Guess the binding: a nanobody on the surface of the repressor NsrR

The surface that the binder covers mixes greasy patches with charged ones. Parts of several helices supply hydrophobic side chains with acidic and basic residues close by, and loops add more of each. It belongs to the HTH-type transcriptional repressor NsrR from Planctomycetia, the target here. The binder is a nanobody, a single antibody domain that makes most of its contacts through three loops, the CDRs. Everything said here about structure and binding is inferred by computation; none of it has been observed in an experiment.

Target sequence: MITQTAEYALRAIVLLADKEEVISRLDIAEVTQVPSDYLTKVLQELVRAGIVNGQRGRGGGYSLVRSPEQLSVYDVVAVIAPLRRIETCPLGLSEHHKLCPLHKRLDEAAAQVEQALKQTTIAELIAKKQLQANCRFPNHL
Starting nanobody sequence: QVQLVETGGGLVQPGGSLRLSCTASGFSIRLYDMTWYRQAPGKQRELVAVIDSKGNETNYTDSVRGRFTISRDNTKNMVYLQMNSLKPEDTAVYYCNVDYRDSWGQGTQVTVSS

Structure prediction before any mutation:
Amino acid sequence: MITQTAEYALRAIVLLADKEEVISRLDIAEVTQVPSDYLTKVLQELVRAGIVNGQRGRGGGYSLVRSPEQLSVYDVVAVIAPLRRIETCPLGLSEHHKLCPLHKRLDEAAAQVEQALKQTTIAELIAKKQLQANCRFPNHL
Amino acid sequence: QVQLVETGGGLVQPGGSLRLSCTASGFSIRLYDMTWYRQAPGKQRELVAVIDSKGNETNYTDSVRGRFTISRDNTKNMVYLQMNSLKPEDTAVYYCNVDYRDSWGQGTQVTVSS
Repeated sequence: MITQTAEYALRAIVLLADKEEVISRLDIAEVTQVPSDYLTKVLQELVRAGIVNGQRGRGGGYSLVRSPEQLSVYDVVAVIAPLRRIETCPLGLSEHHKLCPLHKRLDEAAAQVEQALKQTTIAELIAKKQLQANCRFPNHL
Repeated sequence: QVQLVETGGGLVQPGGSLRLSCTASGFSIRLYDMTWYRQAPGKQRELVAVIDSKGNETNYTDSVRGRFTISRDNTKNMVYLQMNSLKPEDTAVYYCNVDYRDSWGQGTQVTVSS
């Protein structure tokens, strides 16, 4: 569905949106449990896409620059690992100008996933400070 | 390596006060929401209070609201629970936690009795 790298990016984004501060790469890695080498690449891509701002030097790190209310899960995932759509025959046969029934169904499923991600904002993933014993990411996985 | 150590419990009369402390080591609490739980004999552990990473937002279970105050000092890596107007039903072992449910300290016993 989505790649591991895209999930790592989502963990980082949710943390940055929730804490609303500049957070060092090492702290992001600790809280999100994203492997440090992967996290560096993820953060670079997010900076390049204008979703995250990077600050250099002592006290430096990363912060979210896009509004969590205006940033969809899809916006983040698409930067890291665009969802594959099936637009041409995967077999590469010249006689297959349209998707066969199998690949049409697979593409329709991918489209539904894409739409669901577009409809989910990062703000929706940030829990209010309510008394809850269940999942409290990004506090800890 | 990650440790949470609770202190400040004891025996107190109804209506009395106690201040619990939680000292964290092996990690910084700065980016974590912190919680206090309690467990009375024969009962399940229950959430008591929560505080966000910056100390700006708190919440409490209904039975302690208005009597207990959670706070934190990120520079000392500590979390506190000020417990006022204590009642016998507050008797329990109190634990702090970072939503890292597999890493519990020994807790601190609070006993409220006349």

Residues are numbered sequentially along each chain. In the starting model, the first CDR lies along the target's helices. There the binder's Arg30 forms salt bridges with the target's Glu21 and Asp27, Leu31 packs on Ile23, Asp27 and Val31, and Asp33 pairs with Lys19 and Lys129. From the second CDR, Lys54 reaches the backbone of the target's Lys19. In the third, Asp99 pairs with Arg136 and Tyr100 rests on His140. Each variant below is compared with the best design so far, which at first is this starting nanobody.

Does phenylalanine 27 to methionine, at the start of the first CDR, do anything to binding at all?

Not really; it is predicted to be neutral. Phe27 only grazes the target's Glu30, and Met27 does the same. Some modelled contacts made by the neighbours Tyr32 and Asp33 disappear, without a visible cost. One hydrophobic side chain replaces another at the rim, so little probably changes. The starting design remains the one to beat.

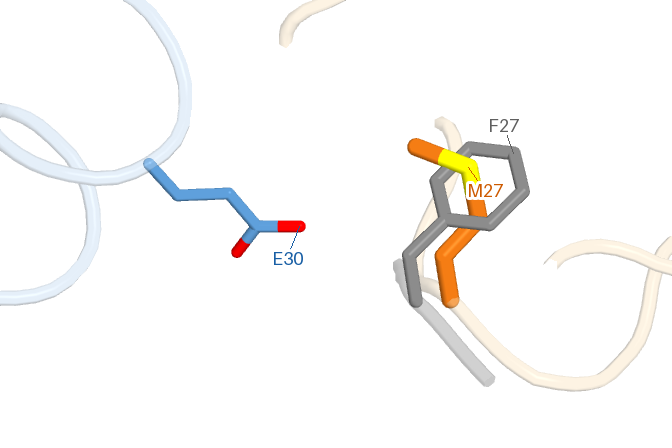
Phenylalanine 27 to methionine beside the target's Glu30, with the old side chain gray, the new one orange and the target's residues blue. These views use one predicted model apiece and draw its polar contacts as dashes; the text goes by what most predictions agree on, which may be fewer bonds.

Is the aspartate 33 to glycine variant going to bind the target worse?

No, about equally, according to the prediction. This is a surprise, because Asp33 has salt bridges with the target's Lys19 and Lys129 and also contacts Asn139. Glycine has no side chain to replace any of that, and the variant's model is too uncertain to show what happens instead. The contacts alone don't explain the result. The starting design stays in place.

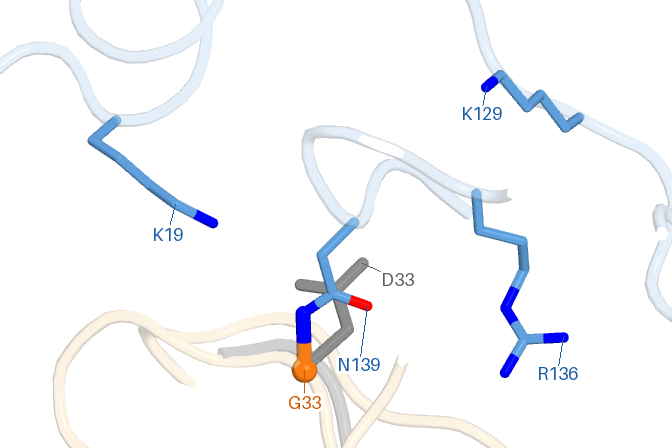
Aspartate 33 to glycine, drawn with the target's Lys19, Lys129, Arg136 and Asn139.

If you tried valine 98 to alanine, in the third CDR, what outcome for binding would you anticipate?

Essentially no change is predicted. Val98 merely brushes the target's Asn139 and His140, and the smaller Ala98 has no steady contact with the target. A side chain that touches so little probably has little to lose by being trimmed. The replacement is not carried forward.

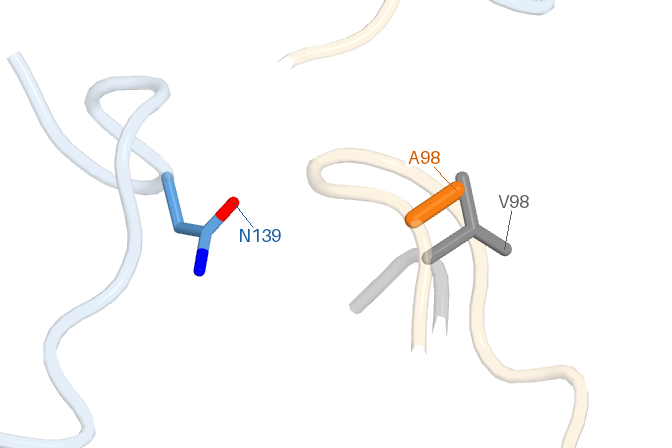
Valine 98 to alanine, drawn with the target's Asn139.

Predict the outcome of aspartate 33 to glutamate on complex formation with the target.

Complex formation is predicted to be disfavoured. Glutamate keeps the negative charge that Asp33 offers to the target's Lys19 and Lys129, yet the model no longer places the loop with confidence. Since the charge is the same, the extra length of glutamate is the likelier problem, which would also fit glycine being tolerated here. The starting design is still the best.

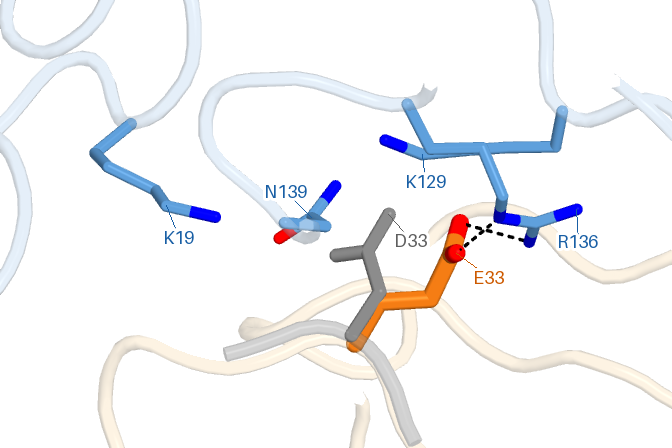
Aspartate 33 to glutamate, drawn with the target's Lys19, Lys129, Arg136 and Asn139.

Can I order arginine 30 to histidine without worrying about losing binding?

No, binding likely drops, by this prediction. Arg30 sits in the first CDR between two acidic residues of the target, Glu21 and Asp27, and forms a salt bridge with each. For His30 the model gives no reliable placement. Histidine is shorter and mostly uncharged at neutral pH, so it is probably a weaker partner for two acids. Arg30 stays.

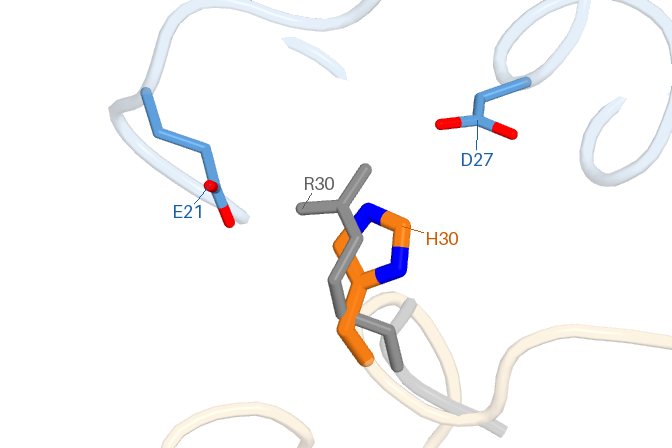
Arginine 30 to histidine, drawn with the target's Glu21 and Asp27.

Is the leucine 31 to threonine variant predicted to strengthen or weaken binding to the target?

It is predicted to weaken it. Leu31 packs on the target's Ile23, Asp27 and Val31, while its backbone hydrogen-bonds to Lys19. With Thr31, the modelled interface is no longer clear enough to read. Threonine is smaller and more polar, so it probably covers this greasy patch less well. Leu31 stays.

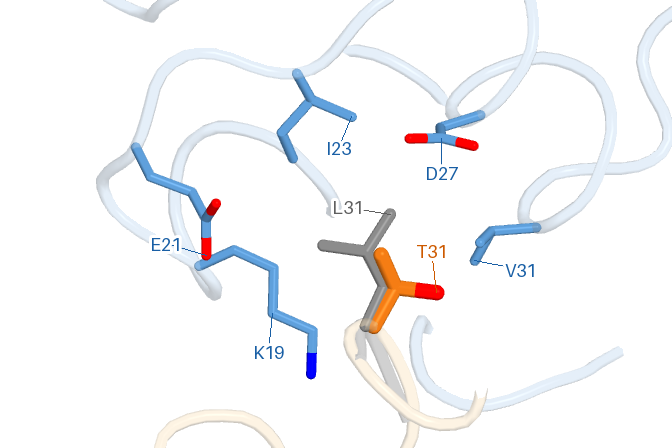
Leucine 31 to threonine, with the variant laid onto the earlier design's pose, beside the target's Lys19, Glu21, Ile23, Asp27 and Val31.

Does valine 98 to proline do anything to binding at all?

Yes, it is predicted to strengthen it. The new side chain is not an obvious source of the gain, since Pro98 only skims the target's Asn139. The whole pose shifts, however. Tyr100 now packs on the target's Val31, and Arg101 forms a salt bridge with Glu30, while Tyr32 and Asp33 give up contacts with Asn139. Proline is more rigid than valine, so it may act by changing the loop's shape. Pro98 is kept, and this variant becomes the best design so far.

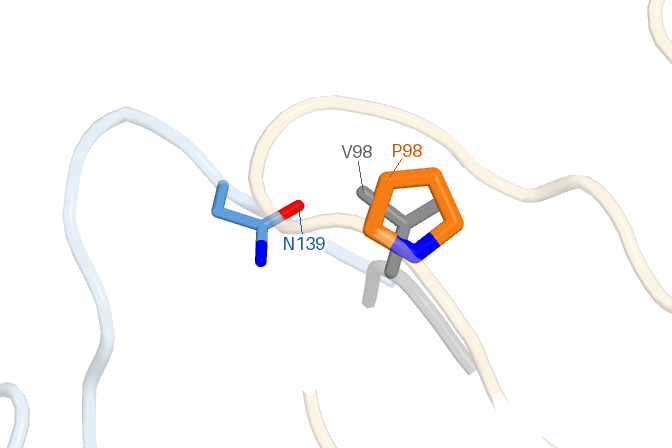
Valine 98 to proline, drawn with the target's Asn139.

Is the arginine 101 to histidine variant, built on the Pro98 design, going to bind the target worse?

Yes, worse, the prediction says. Arg101, in the third CDR, has a salt bridge with the target's Glu30. His101 turns up against Leu141 instead, and the salt bridge is gone. Trading a firm positive charge for a mostly neutral ring probably costs more than the new packing returns. Arg101 stays.

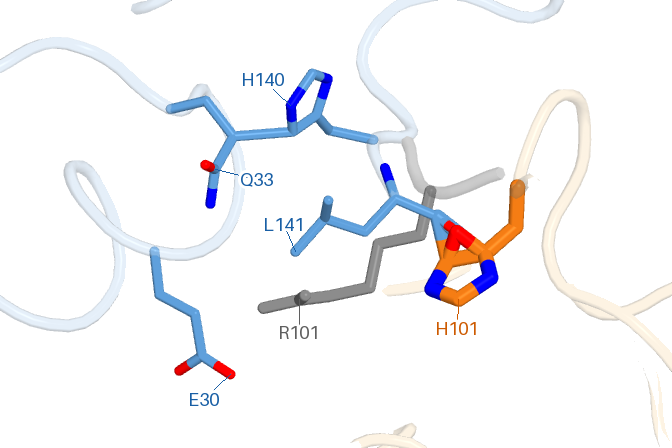
Arginine 101 to histidine, drawn with the target's Glu30, Gln33, His140 and Leu141.

If you tried arginine 101 to lysine in the binder, what outcome for binding would you anticipate?

A decline is predicted, even though the charge survives. Lys101 keeps the salt bridge with the target's Glu30, and the neighbouring Tyr100 even gains packing on Gln33. The listed contacts therefore don't explain the loss. They suggest only that a positive charge here is not enough by itself. The Pro98 design remains the best.

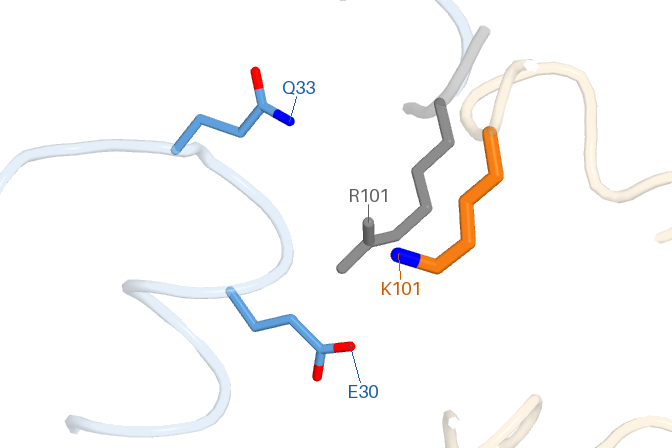
Arginine 101 to lysine, drawn with the target's Glu30 and Gln33.

Predict the outcome of leucine 31 to valine on complex formation with the target.

Complex formation is predicted to be strongly disfavoured. Leu31 still packs on the target's Ile23, Asp27 and Val31 in the Pro98 design, but Val31 of the binder gets no dependable position in the model. Valine is as greasy in character as leucine but shorter, so size seems to matter here as well as hydrophobicity. Leu31 stays.

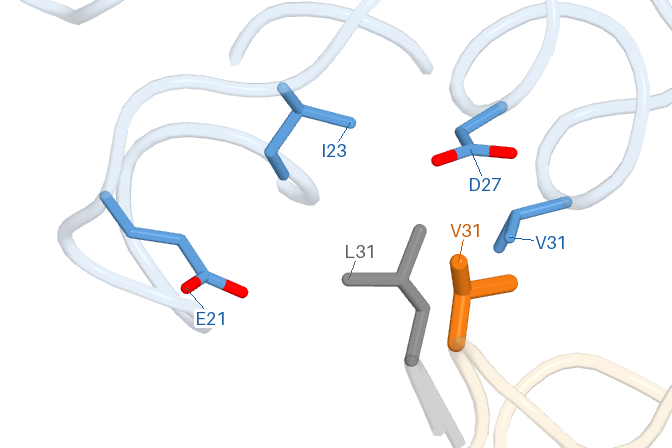
Leucine 31 to valine in the binder, drawn with the target's Glu21, Ile23, Asp27 and Val31.

Can I order leucine 31 to arginine without worrying about losing binding?

No, binding is predicted to drop a long way. Arg31 is longer than leucine and might seem suited to the acidic Glu21 and Asp27 nearby, yet no trustworthy arrangement emerges from the model. A likely reason is that a charged side chain is a poor substitute for a greasy one against the target's Ile23 and Val31. The Pro98 design is unchanged.

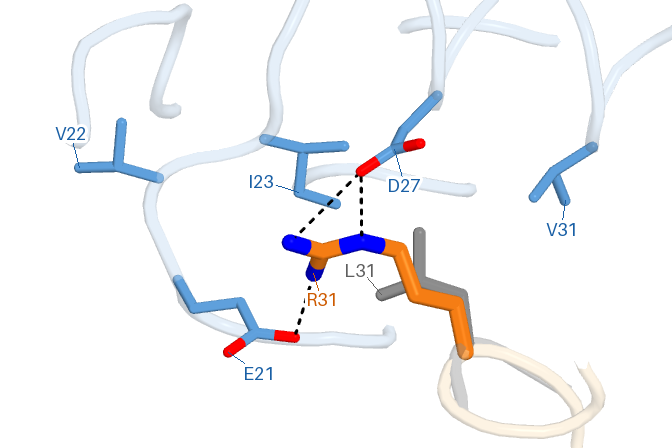
Leucine 31 to arginine, drawn with the target's Glu21, Val22, Ile23, Asp27 and Val31.

Is the lysine 54 to asparagine variant predicted to strengthen or weaken binding to the target?

It is predicted to weaken it greatly. In the Pro98 design, Lys54 of the second CDR does two jobs: its side chain hydrogen-bonds to the backbone of the target's Lys19 and forms a salt bridge with Glu21. Asn54 is shorter and has no charge, so it cannot form that salt bridge, and the model leaves its placement unsettled. Losing the charge is the probable cause. Lys54 stays.

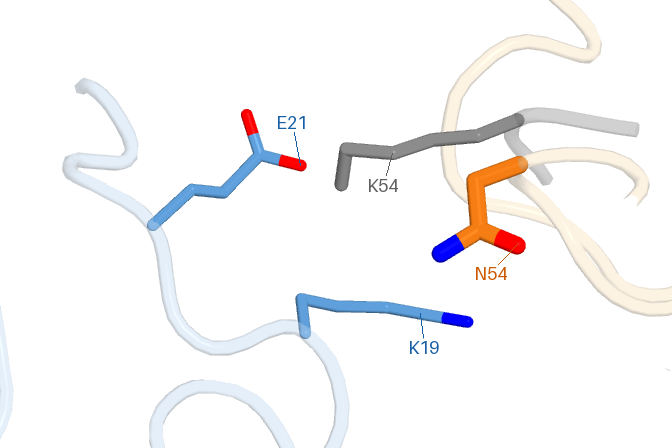
Lysine 54 to asparagine, drawn with the target's Lys19 and Glu21.

Does arginine 101 to leucine do anything to binding at all?

Yes, it is predicted to weaken it severely. Arg101 pairs with the target's Glu30, and Leu101 has no charge with which to do so; the model does not settle on a clear pose for it. A greasy side chain facing an acidic residue is probably a poor match. Arg101 stays, and the Pro98 design is still the best.

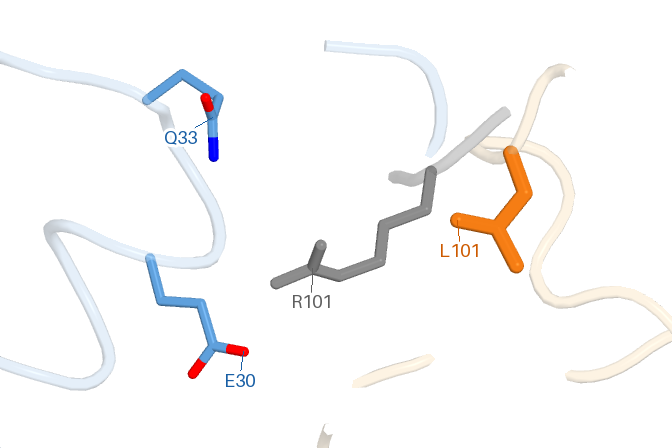
Arginine 101 to leucine, drawn with the target's Glu30 and Gln33.

Is the tyrosine 100 to tryptophan variant going to bind the target worse?

No, better, by prediction. Tyr100 packs on the target's Val31, Pro138 and Asn139, and its backbone hydrogen-bonds to Asn139. Trp100 gives up that hydrogen bond and packs instead across Arg11, Val14, Leu15, Val31 and Thr32. The larger aromatic side chain probably covers more of this largely greasy helical surface. Trp100 joins Pro98 in the best design so far.

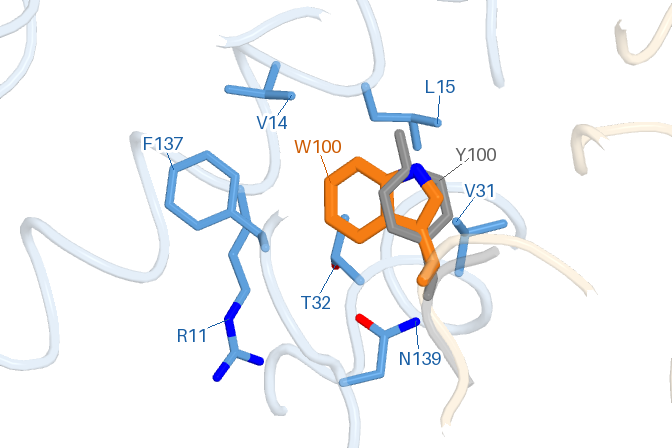
Tyrosine 100 to tryptophan, drawn with the target's Arg11, Val14, Leu15, Val31, Thr32, Phe137 and Asn139.

If you tried tyrosine 32 to isoleucine, in the first CDR, what outcome for binding would you anticipate?

An improvement is predicted, although the side chain itself does less. Tyr32 packs on the target's Val31, and Ile32 hardly meets it. Elsewhere contacts are exchanged. Ser53 gains a hydrogen bond to Lys19, Asp99 a salt bridge with Arg136, and Arg101 a hydrogen bond to the backbone of Val31. In return, Arg30 loses its salt bridge with Glu21, while Lys54 and Asn59 lose hydrogen bonds to the backbones of Lys19 and Lys129. That balance doesn't clearly account for the gain. Ile32 is carried forward with Pro98 and Trp100.

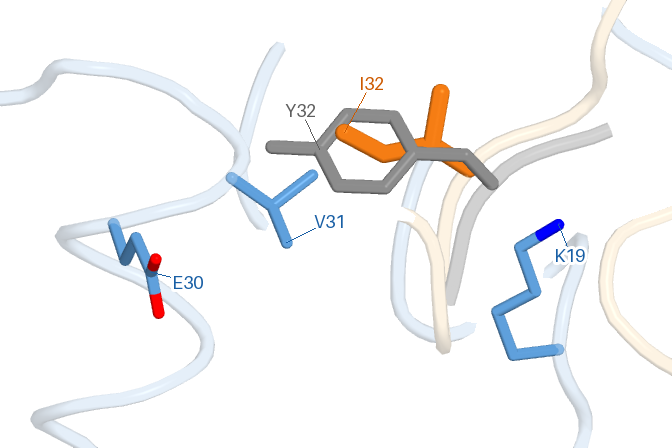
Tyrosine 32 to isoleucine, drawn with the target's Lys19, Glu30 and Val31.

Predict the outcome of aspartate 33 to isoleucine on complex formation with the target.

Complex formation is predicted to be strongly disfavoured. Asp33 pairs with the target's Lys19 and Lys129, though it also sits uncomfortably close to the like-charged Asp18. Ile33 removes the charge, and the model finds no convincing pose. Losing the charge cannot be the whole story, because glycine lost it too at no predicted cost, albeit in the starting design. A bulky, greasy side chain among charged ones is the likelier trouble. Asp33 stays.

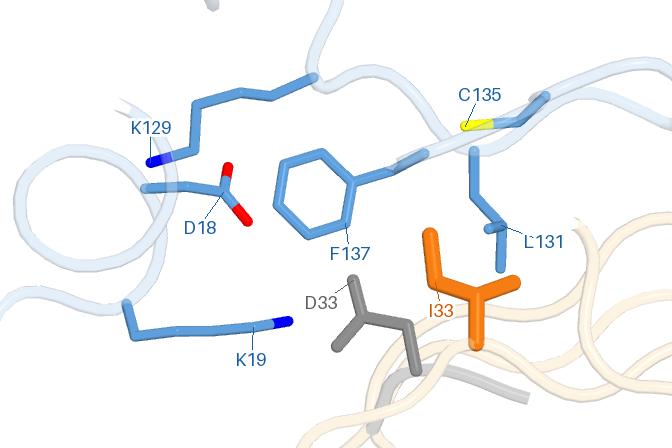
Aspartate 33 to isoleucine, drawn with the target's Asp18, Lys19, Lys129, Leu131, Cys135 and Phe137.

The best design overall is therefore the one with valine 98 to proline, tyrosine 100 to tryptophan and tyrosine 32 to isoleucine. It is predicted to bind far better than the starting nanobody, and its modelled interface is held with moderate confidence.

Final nanobody sequence: QVQLVETGGGLVQPGGSLRLSCTASGFSIRLIDMTWYRQAPGKQRELVAVIDSKGNETNYTDSVRGRFTISRDNTKNMVYLQMNSLKPEDTAVYYCNPDWRDSWGQGTQVTVSS

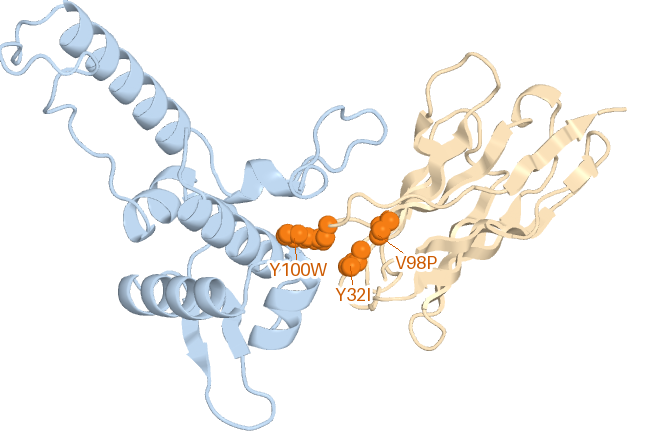
The whole final complex, with the target in pale blue, the binder in pale orange and the side chains that differ from the start shown as orange spheres.

What does this target want from a binder? The predictions favor a greasy anchor at each end of the helical patch around the target's Val31. At position 31 that means leucine: threonine, valine and arginine all rank lower, so neither a shorter side chain nor a charged one seems to do. At position 100 they favor a large aromatic, with tryptophan ahead of tyrosine.

Around these anchors, the predictions favor positive charge facing the target's acids. Arginine at 30 pairs with Asp27, and lysine at 54 with Glu21; the one replacement tried at each ranked lower. Position 101, near Glu30, favors arginine in particular, since lysine, histidine and leucine all fell short. In the final model its side chain hydrogen-bonds to the backbone of Glu30 and Val31, and it packs on Gln33. Asp99, never varied, supplies the opposite charge to Arg136.

Position 33 calls for care. Aspartate is the safe choice and glycine was tolerated in the starting design, but the larger glutamate and isoleucine were not. Positions 98 and 32 appear to work indirectly: proline and isoleucine are favored there, though neither touches the target much, and alanine at 98 made no difference. Position 27 seems indifferent to methionine. What the predictions advise against, then, is shrinking or charging Leu31, giving up the positive charges at 30, 54 and 101, and adding bulk at 33.